How does a binder grip a helical surface where greasy side chains sit next to charged ones? Burying valines, leucines and tryptophans is generally favorable, but covering a glutamate costs it its water, and something has to compensate. That is the problem posed by this site on a winged helix-turn-helix domain-containing protein from Aminiphilus.

The target sequence: MEVSQVLSVETIGEAAGVVWSHLSENGRTTLTALHKAIPLPDRLVDTAVGWLAREKKIAFETEGRTTYLFLL

The starting binder, a 124-residue nanobody: QVQLVESGGGLVQAGDSLRLACAASGIDLSGYVIGWFRQAPGKEREYIARIFGLLGVTYYADSVKGRYTISRDNAKNTAYLQMNSLKPEDTANYYCAAKDIFTFGPGEGDFAYWGQGTQVTVSS

This is the structural model for those sequences.
């Protein structure tokens, strides 16, 4: 299992910058689309989303069964 | 004292390639986002590419996509910009810059450290 080799303050922090950059260029998206677009492990992308949420850089919006995220 | 030193600029013909280097001292580039910017005569400085030093993810401005490749060699503490199929409109002073991984955004105001620039001139 390689999760411990990927997860750190540094990898999560940098991945937050990558996710921020994606949202800045592409607008709102779904988590599924984010996983497909970003060349990082899904788990690292998810922690990066959590980092951005903690910093109040993103918001979430639900339409039907789909949840979107976007930069504030 | 952080220093970024660009090299590799010069005068070339349209269609040529050049490789720019950005050698860093005083910081470890693996903890930074490294960016390249350029400023053509009479124009504002333009973001062109960046690389996340630890994970190696890259981004490019539309103006250079497909022609430029950013990379880094963390063992040499150096970032590179490979420029292919150069055009006269690529003539500019090229700058490398660095920001810590926790600062978001590709704008020049987000970058803390800057090199002196290296001139690239592309003749028709």
């Amino acid at each position: 299992m390689e999760v411990s080799q990927v997860l750190s303050v540094e990898t999560i922090g940098e991945a937050a910058g990558v996710v921020w950059s994606h949202l800045s260029e592409n607008g709102r998206t779904t988590l599924t689309a984010l996983h497909k677009a970003i060349p990082l492990p899904d788990r690292l992308v998810d922690t990066a989303v959590g980092w951005l949420a903690r910093e109040k850089k993103i918001a979430f919006e639900t339409e039907g069964r789909t949840t979107y995220l976007f930069l504030l | 004292q952080v220093q970024l030193v660009e090299s590799g600029g010069g005068l070339v013909q349209a269609g040529d390639s050049l490789r720019l280097a950005c050698a860093a001292s005083g910081i470890d580039l693996s903890g930074y986002v490294i960016g390249w910017f350029r400023q053509a005569p009479g124009k504002e400085r333009e973001y062109i590419a960046r690389i996340f030093g630890l994970l190696g993810v890259t981004y490019y401005a539309d103006s250079v996509k497909g022609r430029y490749t950013i990379s880094r060699d963390n063992a040499k503490n150096t970032a590179y910009l490979q420029m292919n199929s150069l055009k006269p409109e690529d003539t500019a002073n090229y700058y490398c810059a660095a920001k810590d991984i926790f600062t978001f955004g590709p704008g020049e105001g987000d970058f803390a450290y800057w090199g002196q620039g290296t001139q690239v001139t592309v003749s028709s």

All structures and outcomes here are computed, and none has been confirmed by experiment. Residues are numbered sequentially along each chain, without an antibody numbering scheme.

The nanobody meets the target through two loops, CDR2 and CDR3. Each mutant is built on the best design so far and compared with it, and its edits carry forward only if it does better. Edited residues always belong to the binder.

## Mutant 1: positions 30 and 106

The edits are serine 30 to asparagine in CDR1 and proline 106 to tryptophan in CDR3. Ser30 grazes the target's Glu14, and Pro106 rests against its Trp20.

Predicted affinity decreases. Asn30 still only grazes Glu14, while Trp106 meets the target's Ser21 instead of Trp20. The binder's Tyr59 loses its contact with Ser21 and its hydrogen bond to the target's Val18 backbone, so the large ring may be crowding it out.

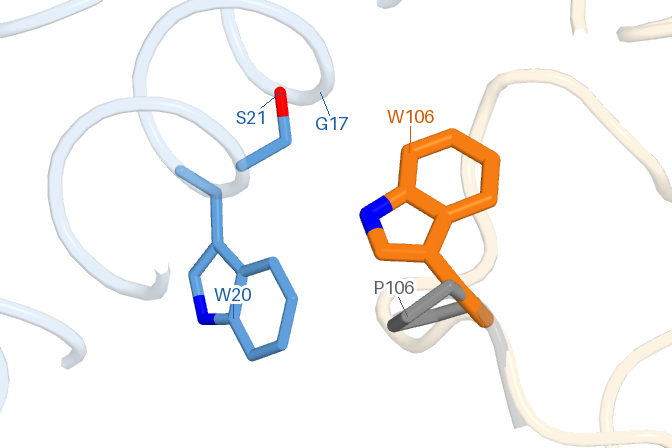
Proline 106 to tryptophan near the target's Gly17, Trp20 and Ser21, with the old side chain gray, the new one orange and target residues blue. Dashes in these pictures mark polar contacts in a single prediction; only those that persist from model to model count as bonds in the text.

## Mutant 2: positions 50, 54, 55 and 105

This mutant changes arginine 50 to lysine, leucine 54 to tyrosine, leucine 55 to lysine and glycine 105 to arginine. Arg50 hydrogen-bonds to the target's Ser21, and Gly105 brushes its Trp20. Both leucines bond to the target's Glu14 through their backbones, with Leu54 lying against its Glu10 and Thr11, and Leu55 against Glu14, Ala15, Leu40 and Leu44.

The combination is predicted to reduce affinity sharply, and no reliable binding pose emerges. A lysine among the target's leucines is a plausible cost, though any of the edits could contribute.

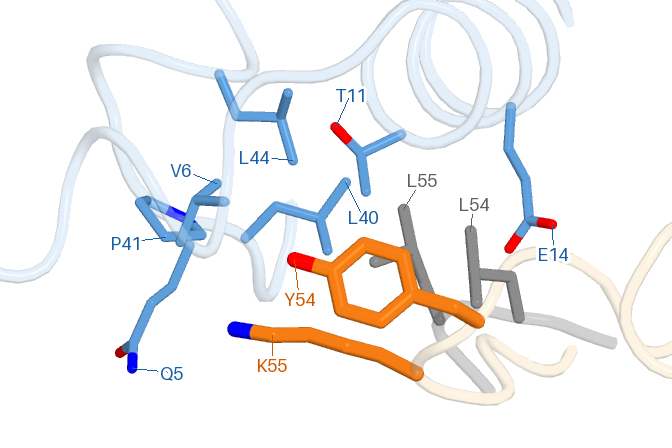
Leucine 55 to lysine and leucine 54 to tyrosine, laid onto the earlier design's pose near the target's Thr11, Glu14, Leu40 and Leu44.

## Mutant 3: positions 28, 33, 99 and 102

Here the edits are aspartate 28 to proline, valine 33 to isoleucine, lysine 99 to arginine and phenylalanine 102 to arginine. Only Phe102 has steady partners, the target's Gly13 and Trp51.

With these in place, the target is predicted to be engaged about as well as before. None of the new side chains makes a lasting contact, which suggests that Phe102's contacts are dispensable. The edits are not kept.

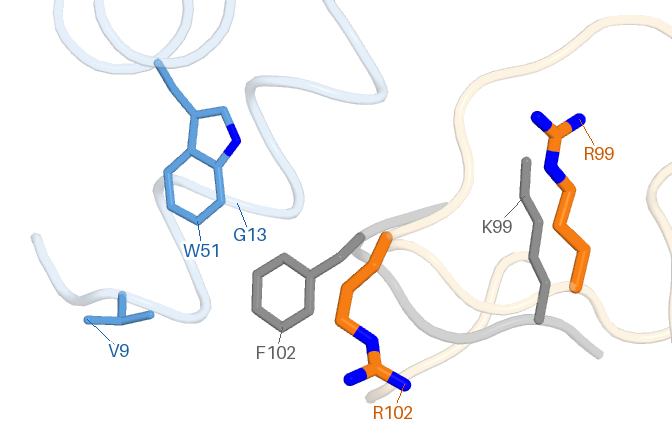
Phenylalanine 102 to arginine and lysine 99 to arginine, with the target's Val9, Gly13 and Trp51.

## Mutant 4: positions 29 and 106

Leucine 29 goes to phenylalanine and proline 106 to glycine. Leu29 has no steady partner, while Pro106 leans on the target's Trp20.

The modelled bond with the target is about as strong as in the best design so far, which stays unchanged. Phe29 finds no partner either, and Gly106 only skims Trp20. The proline's contact appears to be worth little.

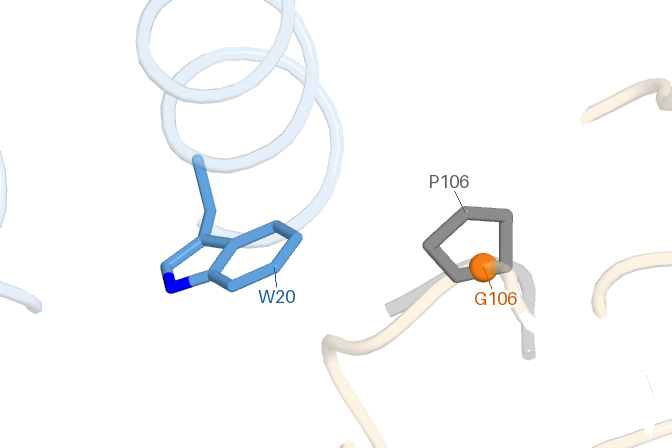
Proline 106 to glycine beside the target's Trp20.

## Mutant 5: positions 54 and 55

The edits are leucine 54 to serine and leucine 55 to valine. Between them, these CDR2 leucines cover the target's Glu10, Thr11, Glu14, Ala15, Leu40 and Leu44.

Predicted affinity falls steeply, and the binder cannot be placed with confidence. Both replacements are shorter, so they probably leave nonpolar surface uncovered and give the backbone bonds to Glu14 less support.

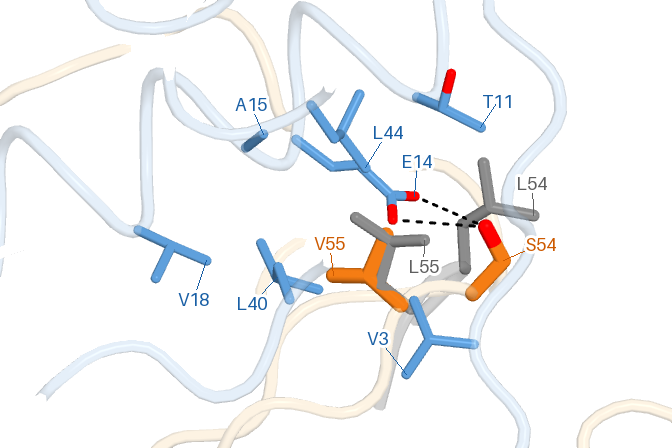
Leucine 55 to valine and leucine 54 to serine, with the target's Thr11, Glu14, Ala15, Leu40 and Leu44.

## Mutant 6: positions 55 and 102

Leucine 55 becomes phenylalanine, and phenylalanine 102 becomes threonine. Leu55 reaches the target's Ala15, Leu40 and Leu44, while Phe102 touches its Gly13 and Trp51.

This pair is computed to be strongly affinity-reducing, leaving no trustworthy pose. Since position 102 tolerated arginine, suspicion falls on Phe55, whose broad ring may not fit where leucine does.

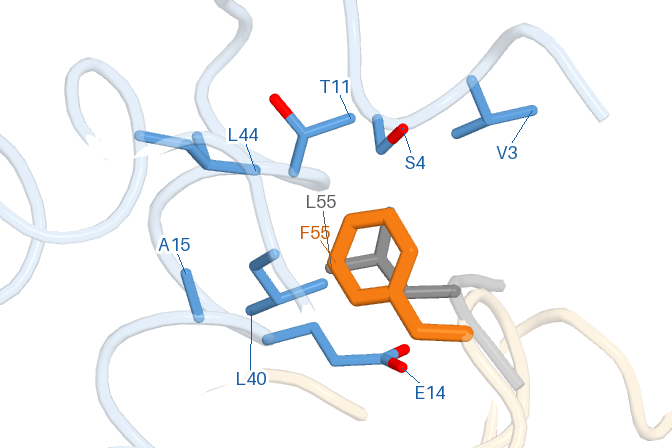
Leucine 55 to phenylalanine near the target's Glu14, Ala15, Leu40 and Leu44.

## Mutant 7: positions 54, 57, 59 and 105

The edits are leucine 54 to isoleucine, valine 57 to leucine, tyrosine 59 to leucine and glycine 105 to arginine. On the target, Leu54 meets Glu10, Thr11 and Glu14, Val57 meets Val18, Pro39 and Leu40, and Gly105 skims Trp20. Tyr59 lies along the target's Val18, Ser21 and Glu25, hydrogen-bonding to the Val18 backbone.

The target is predicted to be engaged far worse, with no dependable pose. Leucine cannot supply Tyr59's hydrogen bond, but reshaped packing or the added arginine could matter just as much.

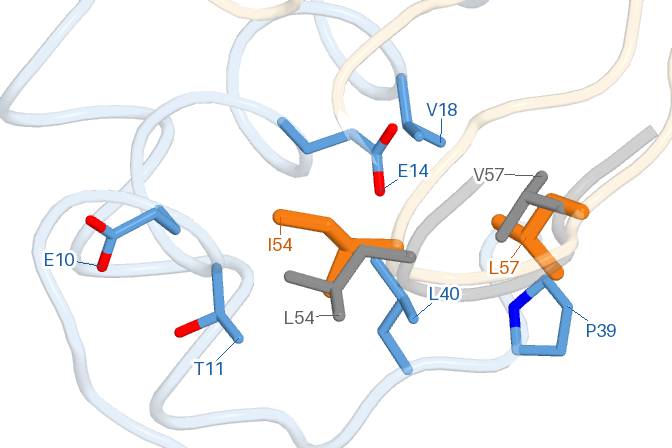
Leucine 54 to isoleucine and valine 57 to leucine, with the target's Thr11, Glu14, Val18, Pro39 and Leu40.

## Mutant 8: positions 55 and 106

Leucine 55 changes to isoleucine and proline 106 to phenylalanine. Leu55 touches the target's Glu14, Ala15, Leu40 and Leu44, and Pro106 its Trp20.

The predicted bond is weaker than in the best design so far. Ile55 keeps Glu14 and Leu40 and picks up Thr11, but loses Ala15 and Leu44, perhaps because it branches closer to the backbone. The binder's Gly53 gains a backbone bond to Glu14. Phe106 spans the target's Trp20 and Ser21, and the binder's Tyr59 again loses Ser21, hinting that a large ring at 106 competes for that spot.

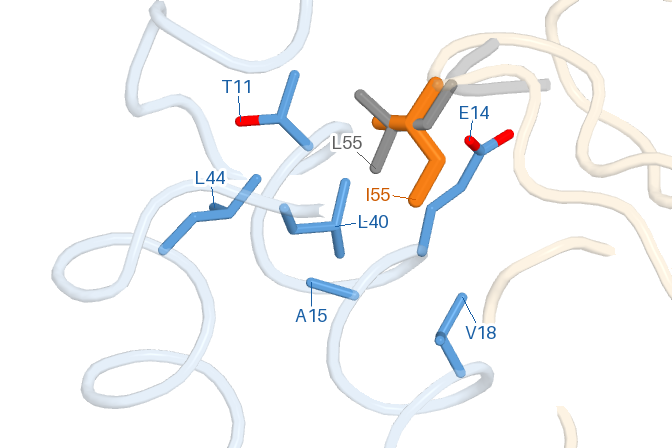
Leucine 55 to isoleucine among the target's Thr11, Glu14, Ala15, Leu40 and Leu44.

## Mutant 9: positions 50, 52, 56 and 104

This mutant changes arginine 50 to threonine, phenylalanine 52 to tyrosine, glycine 56 to asparagine and phenylalanine 104 to arginine. Arg50 bonds to the target's Ser21, Phe52 covers its Glu14, Gly17 and Val18, and Gly56 grazes Glu14. Phe104 nestles among the target's Ala16, Gly17, Trp20, Leu52 and Lys57.

Predicted affinity drops greatly, and the pose becomes uncertain. Arg104 would bring positive charge into a largely nonpolar pocket beside Lys57, and Thr50 is probably too short to reach Ser21. No single edit can be assigned the loss.

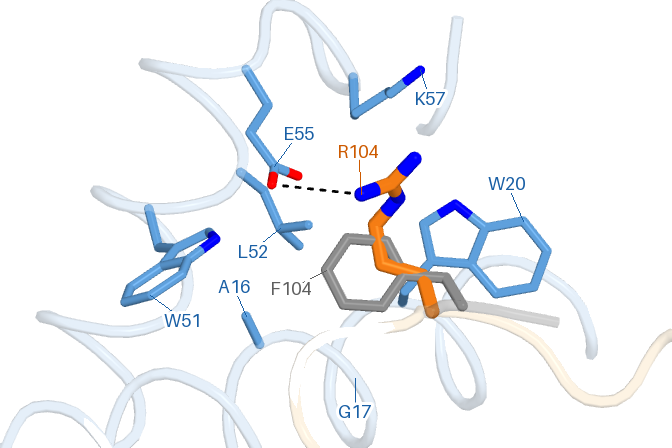
Phenylalanine 104 to arginine, with the target's Ala16, Gly17, Trp20, Leu52 and Lys57.

## Mutant 10: positions 52, 54, 102 and 104

The edits are phenylalanine 52 to isoleucine, leucine 54 to asparagine, phenylalanine 102 to tryptophan and phenylalanine 104 to tyrosine. Phe52 and Phe104 both touch the target's Gly17, Leu54 sits by its Glu10 and Thr11, and Phe102 meets its Gly13 and Trp51.

Together these are predicted to be heavily affinity-reducing, and no convincing complex forms. CDR2 gives up both a flat ring and a leucine, which could be enough to obscure whatever the CDR3 edits do.

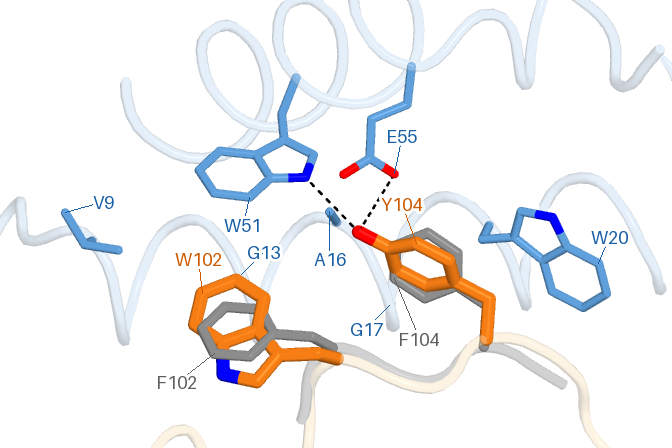
Phenylalanine 104 to tyrosine and phenylalanine 102 to tryptophan, near the target's Gly13, Gly17, Trp20, Trp51 and Glu55.

## Mutant 11: positions 54, 56, 57 and 101

Leucine 54 goes to lysine, glycine 56 to valine, valine 57 to isoleucine and isoleucine 101 to aspartate. Leu54 and Ile101 both meet the target's Glu10 and Glu14. Gly56 brushes Glu14, and Val57 touches the target's Val18, Pro39 and Leu40.

The modelled target is engaged much worse, without a settled pose. Asp101 would face like charges on the glutamates, a likely penalty. Lys54 could in principle pair with them, but it does not rescue this combination.

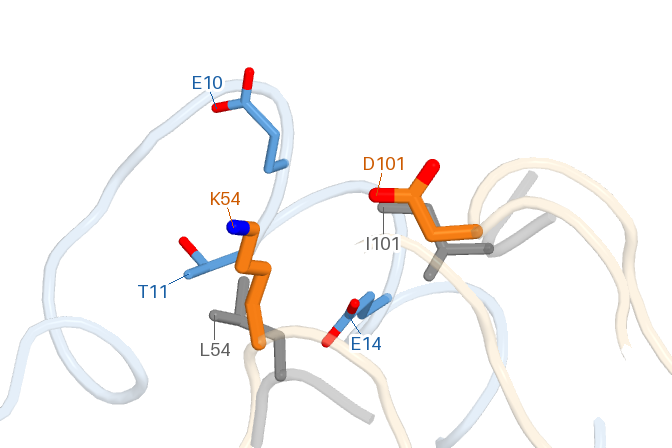
Leucine 54 to lysine and isoleucine 101 to aspartate, with the target's Glu10, Thr11 and Glu14.

## Mutant 12: positions 53 and 56

The edits are glycine 53 to asparagine and glycine 56 to arginine. These glycines flank the CDR2 leucines, and each makes only glancing contact with the target's Glu14.

The computed bond is far weaker, and the binder's placement is unresolved. Such light contacts don't explain the result. Glycine permits backbone angles that other residues resist, so the loop may need one or both to hold its shape.

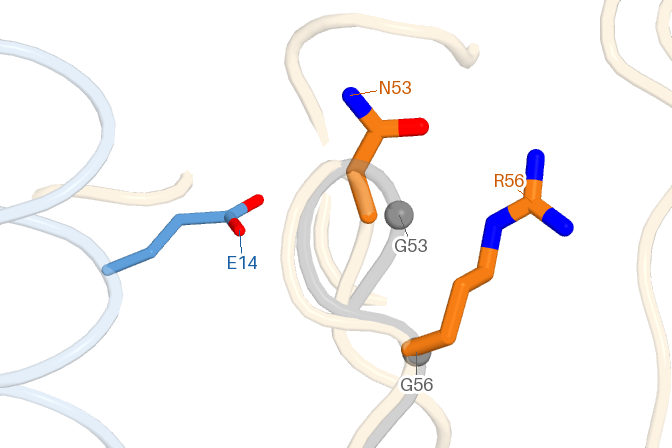
Glycine 53 to asparagine and glycine 56 to arginine beside the target's Glu14.

## Mutant 13: positions 101 and 106

Isoleucine 101 becomes tyrosine and proline 106 becomes serine. Ile101 lies against the target's Glu10 and Glu14, and Pro106 against its Trp20.

Predicted affinity increases, making this the best design so far. Tyr101 lies over the target's Gly13 and Glu14, while Ser106 has no steady partner. The binder's Leu55 gains the target's Thr11, although Phe102 lets go of Gly13 and Phe104 of Ala16. Glycine leaves room on a helix for a flat ring, so Tyr101 is a plausible source of the gain, but the serine may help too.

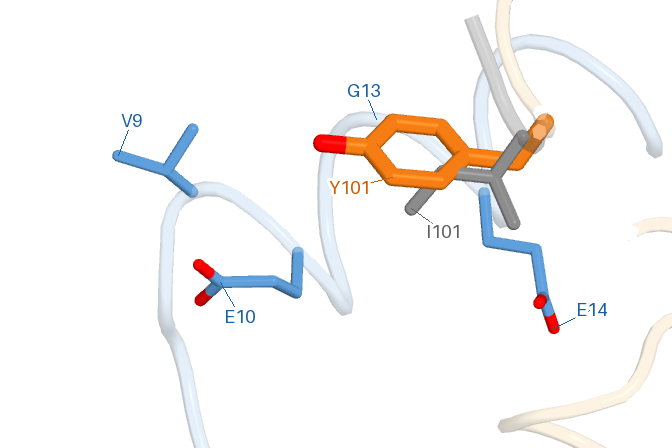
Isoleucine 101 to tyrosine, with the target's Val9, Glu10, Gly13 and Glu14.

## Mutant 14: positions 58 and 104

The edits are threonine 58 to alanine and phenylalanine 104 to tyrosine. Thr58 has no lasting contact, while Phe104 now touches the target's Gly17, Trp20, Leu52 and Lys57.

This variant is predicted to enhance affinity, and both edits carry forward. Tyr104 keeps the ring's contacts and adds a hydrogen bond to the target's Glu55, whereas Ala58 finds no partner. The hydroxyl is the likelier explanation, as it satisfies a polar group without giving up packing. Mutant 10 had the same tyrosine, so its companion edits probably caused that loss.

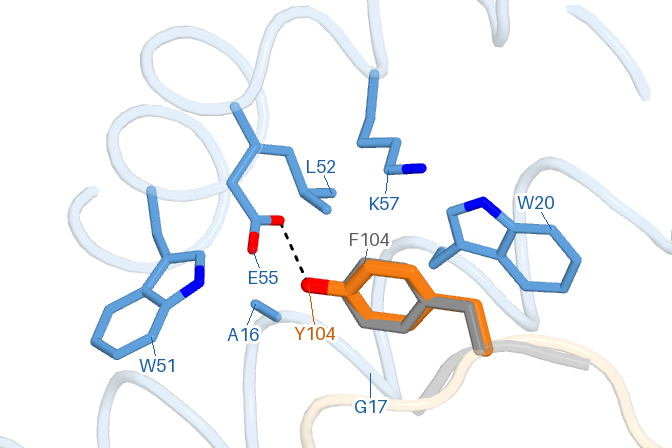
Phenylalanine 104 to tyrosine among the target's Gly17, Trp20, Leu52, Glu55 and Lys57.

## Mutant 15: positions 57 and 59

Valine 57 changes to threonine and tyrosine 59 to arginine. Val57 touches the target's Val18, Pro39 and Leu40. Tyr59 rests on its Ser21 and bonds to the Val18 backbone.

The target is predicted to be engaged worse than by the best design so far. Thr57 loses Leu40, and Arg59 gives up the Val18 bond while touching the target's Ser21 and His22 and forming a salt bridge with its Glu25. That charge pair, probably exposed to water, seems not to repay the losses.

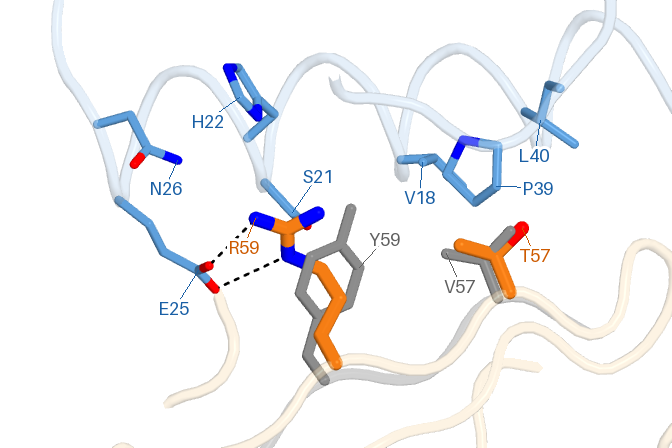
Tyrosine 59 to arginine and valine 57 to threonine, with the target's Val18, Ser21, His22, Glu25 and Leu40.

## Mutant 16: positions 29, 52, 100 and 103

The edits are leucine 29 to valine, phenylalanine 52 to tyrosine, aspartate 100 to serine and threonine 103 to valine. Only Phe52 has steady contacts, with the target's Glu14, Gly17 and Val18.

The predicted bond is stronger, and this becomes the best design so far. Tyr52 keeps those contacts and hydrogen-bonds to the Gly17 backbone, while the other new residues stay off the interface. The binder's Tyr104 gains a bond to the target's Trp51, though Val57 loses Pro39 and Tyr59 its Val18 bond. The new hydroxyl may drive the gain, with mutant 9's loss owed to its other edits, but removing Asp100's charge near an acidic surface could also help.

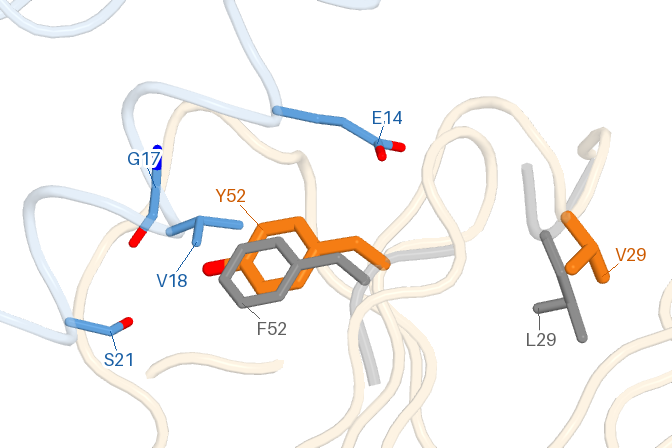
Phenylalanine 52 to tyrosine and leucine 29 to valine, with the target's Glu14, Gly17, Val18 and Ser21.

## Mutant 17: positions 52 and 55

Tyrosine 52 goes to arginine and leucine 55 to serine. Tyr52 covers the target's Glu14, Gly17 and Val18 and bonds to the Gly17 backbone. Leu55 now touches the target's Ser4, Thr11, Glu14, Ala15, Leu40 and Leu44.

Predicted affinity decreases sharply. Arg52 forms a salt bridge with Glu14 and Ser55 adds a hydrogen bond to it, but their contacts with Val18, Ala15, Leu40 and Leu44 disappear, as does the Gly17 bond. The binder's Gly53 and Leu54 lose their backbone bonds to Glu14, and Val57 loses Leu40. Polar side chains aimed at this glutamate appear a poor trade for packing and backbone bonds.

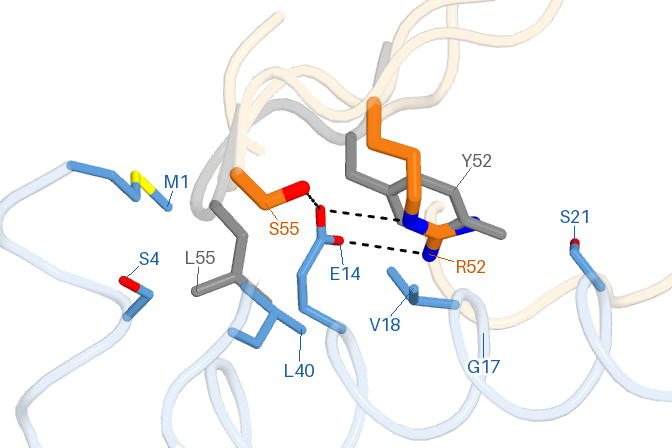
Leucine 55 to serine and tyrosine 52 to arginine, near the target's Glu14, Gly17, Val18 and Leu40.

## Mutant 18: positions 50, 53, 54 and 104

The edits are arginine 50 to glutamate, glycine 53 to proline, leucine 54 to phenylalanine and tyrosine 104 to aspartate. Arg50 bonds to the target's Ser21, and the Gly53 and Leu54 backbones to its Glu14. Leu54 also touches the target's Val3, Glu10 and Thr11, while Tyr104 fills the pocket by its Trp20 and bonds to Trp51 and Glu55.

The set is predicted to reduce affinity severely, yielding no credible pose. Proline has no backbone NH to offer Glu14, and Asp104 would replace a ring with negative charge near Glu55. Either could be costly, as could the other edits.

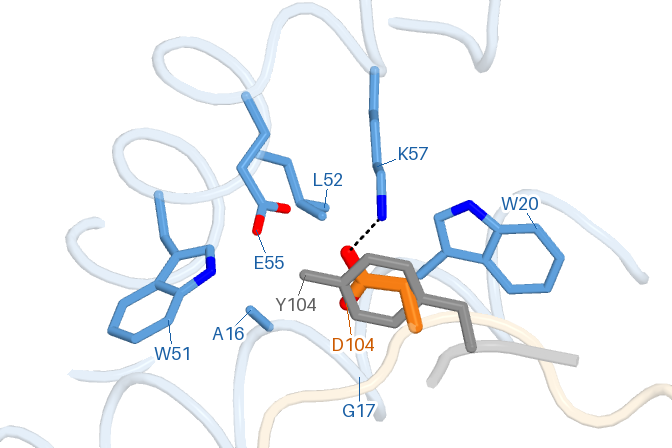
Tyrosine 104 to aspartate, with the target's Trp20, Trp51, Leu52, Glu55 and Lys57.

## The resulting design

The best design overall is mutant 16, which also carries the edits of mutants 13 and 14. Its predicted binding is far better than the starting nanobody's, and its interface is modelled with confidence.

Its sequence: QVQLVESGGGLVQAGDSLRLACAASGIDVSGYVIGWFRQAPGKEREYIARIYGLLGVAYYADSVKGRYTISRDNAKNTAYLQMNSLKPEDTANYYCAAKSYFVYGSGEGDFAYWGQGTQVTVSS

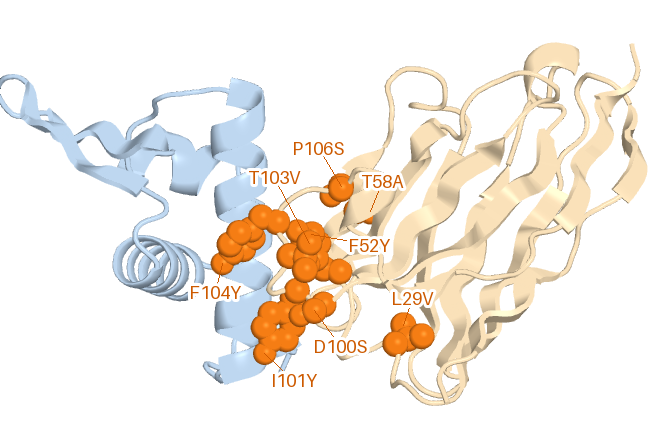
The whole final complex, with the target pale blue, the binder pale orange and side chains that differ from the start as orange spheres.

The predictions favor a CDR2 that meets the target's Glu14 with backbone hydrogen bonds from binder positions 53 to 55, surrounded by nonpolar packing. That means keeping Gly53, Gly56, Leu54 and especially Leu55, which reaches the target's Ala15, Leu40 and Leu44. Arg50, Val57 and Tyr59 complete the contact along the target's Val18, Ser21 and Leu40. Every mutant altering one of these binder residues fares worse, although always with other edits present.

They also favor tyrosines at binder positions 52, 101 and 104, laying flat rings over the target's Gly13 and Gly17. The hydroxyl of Tyr52 can reach the Gly17 backbone, and that of Tyr104 the target's Trp51 and Glu55. Position 102 appears more forgiving, and 106 seems best kept small.

The changes to avoid, by these predictions, are large rings at binder position 106, charges in place of the rings at 52 and 104, an acid facing the target's glutamates, and salt bridges bought at the cost of close packing.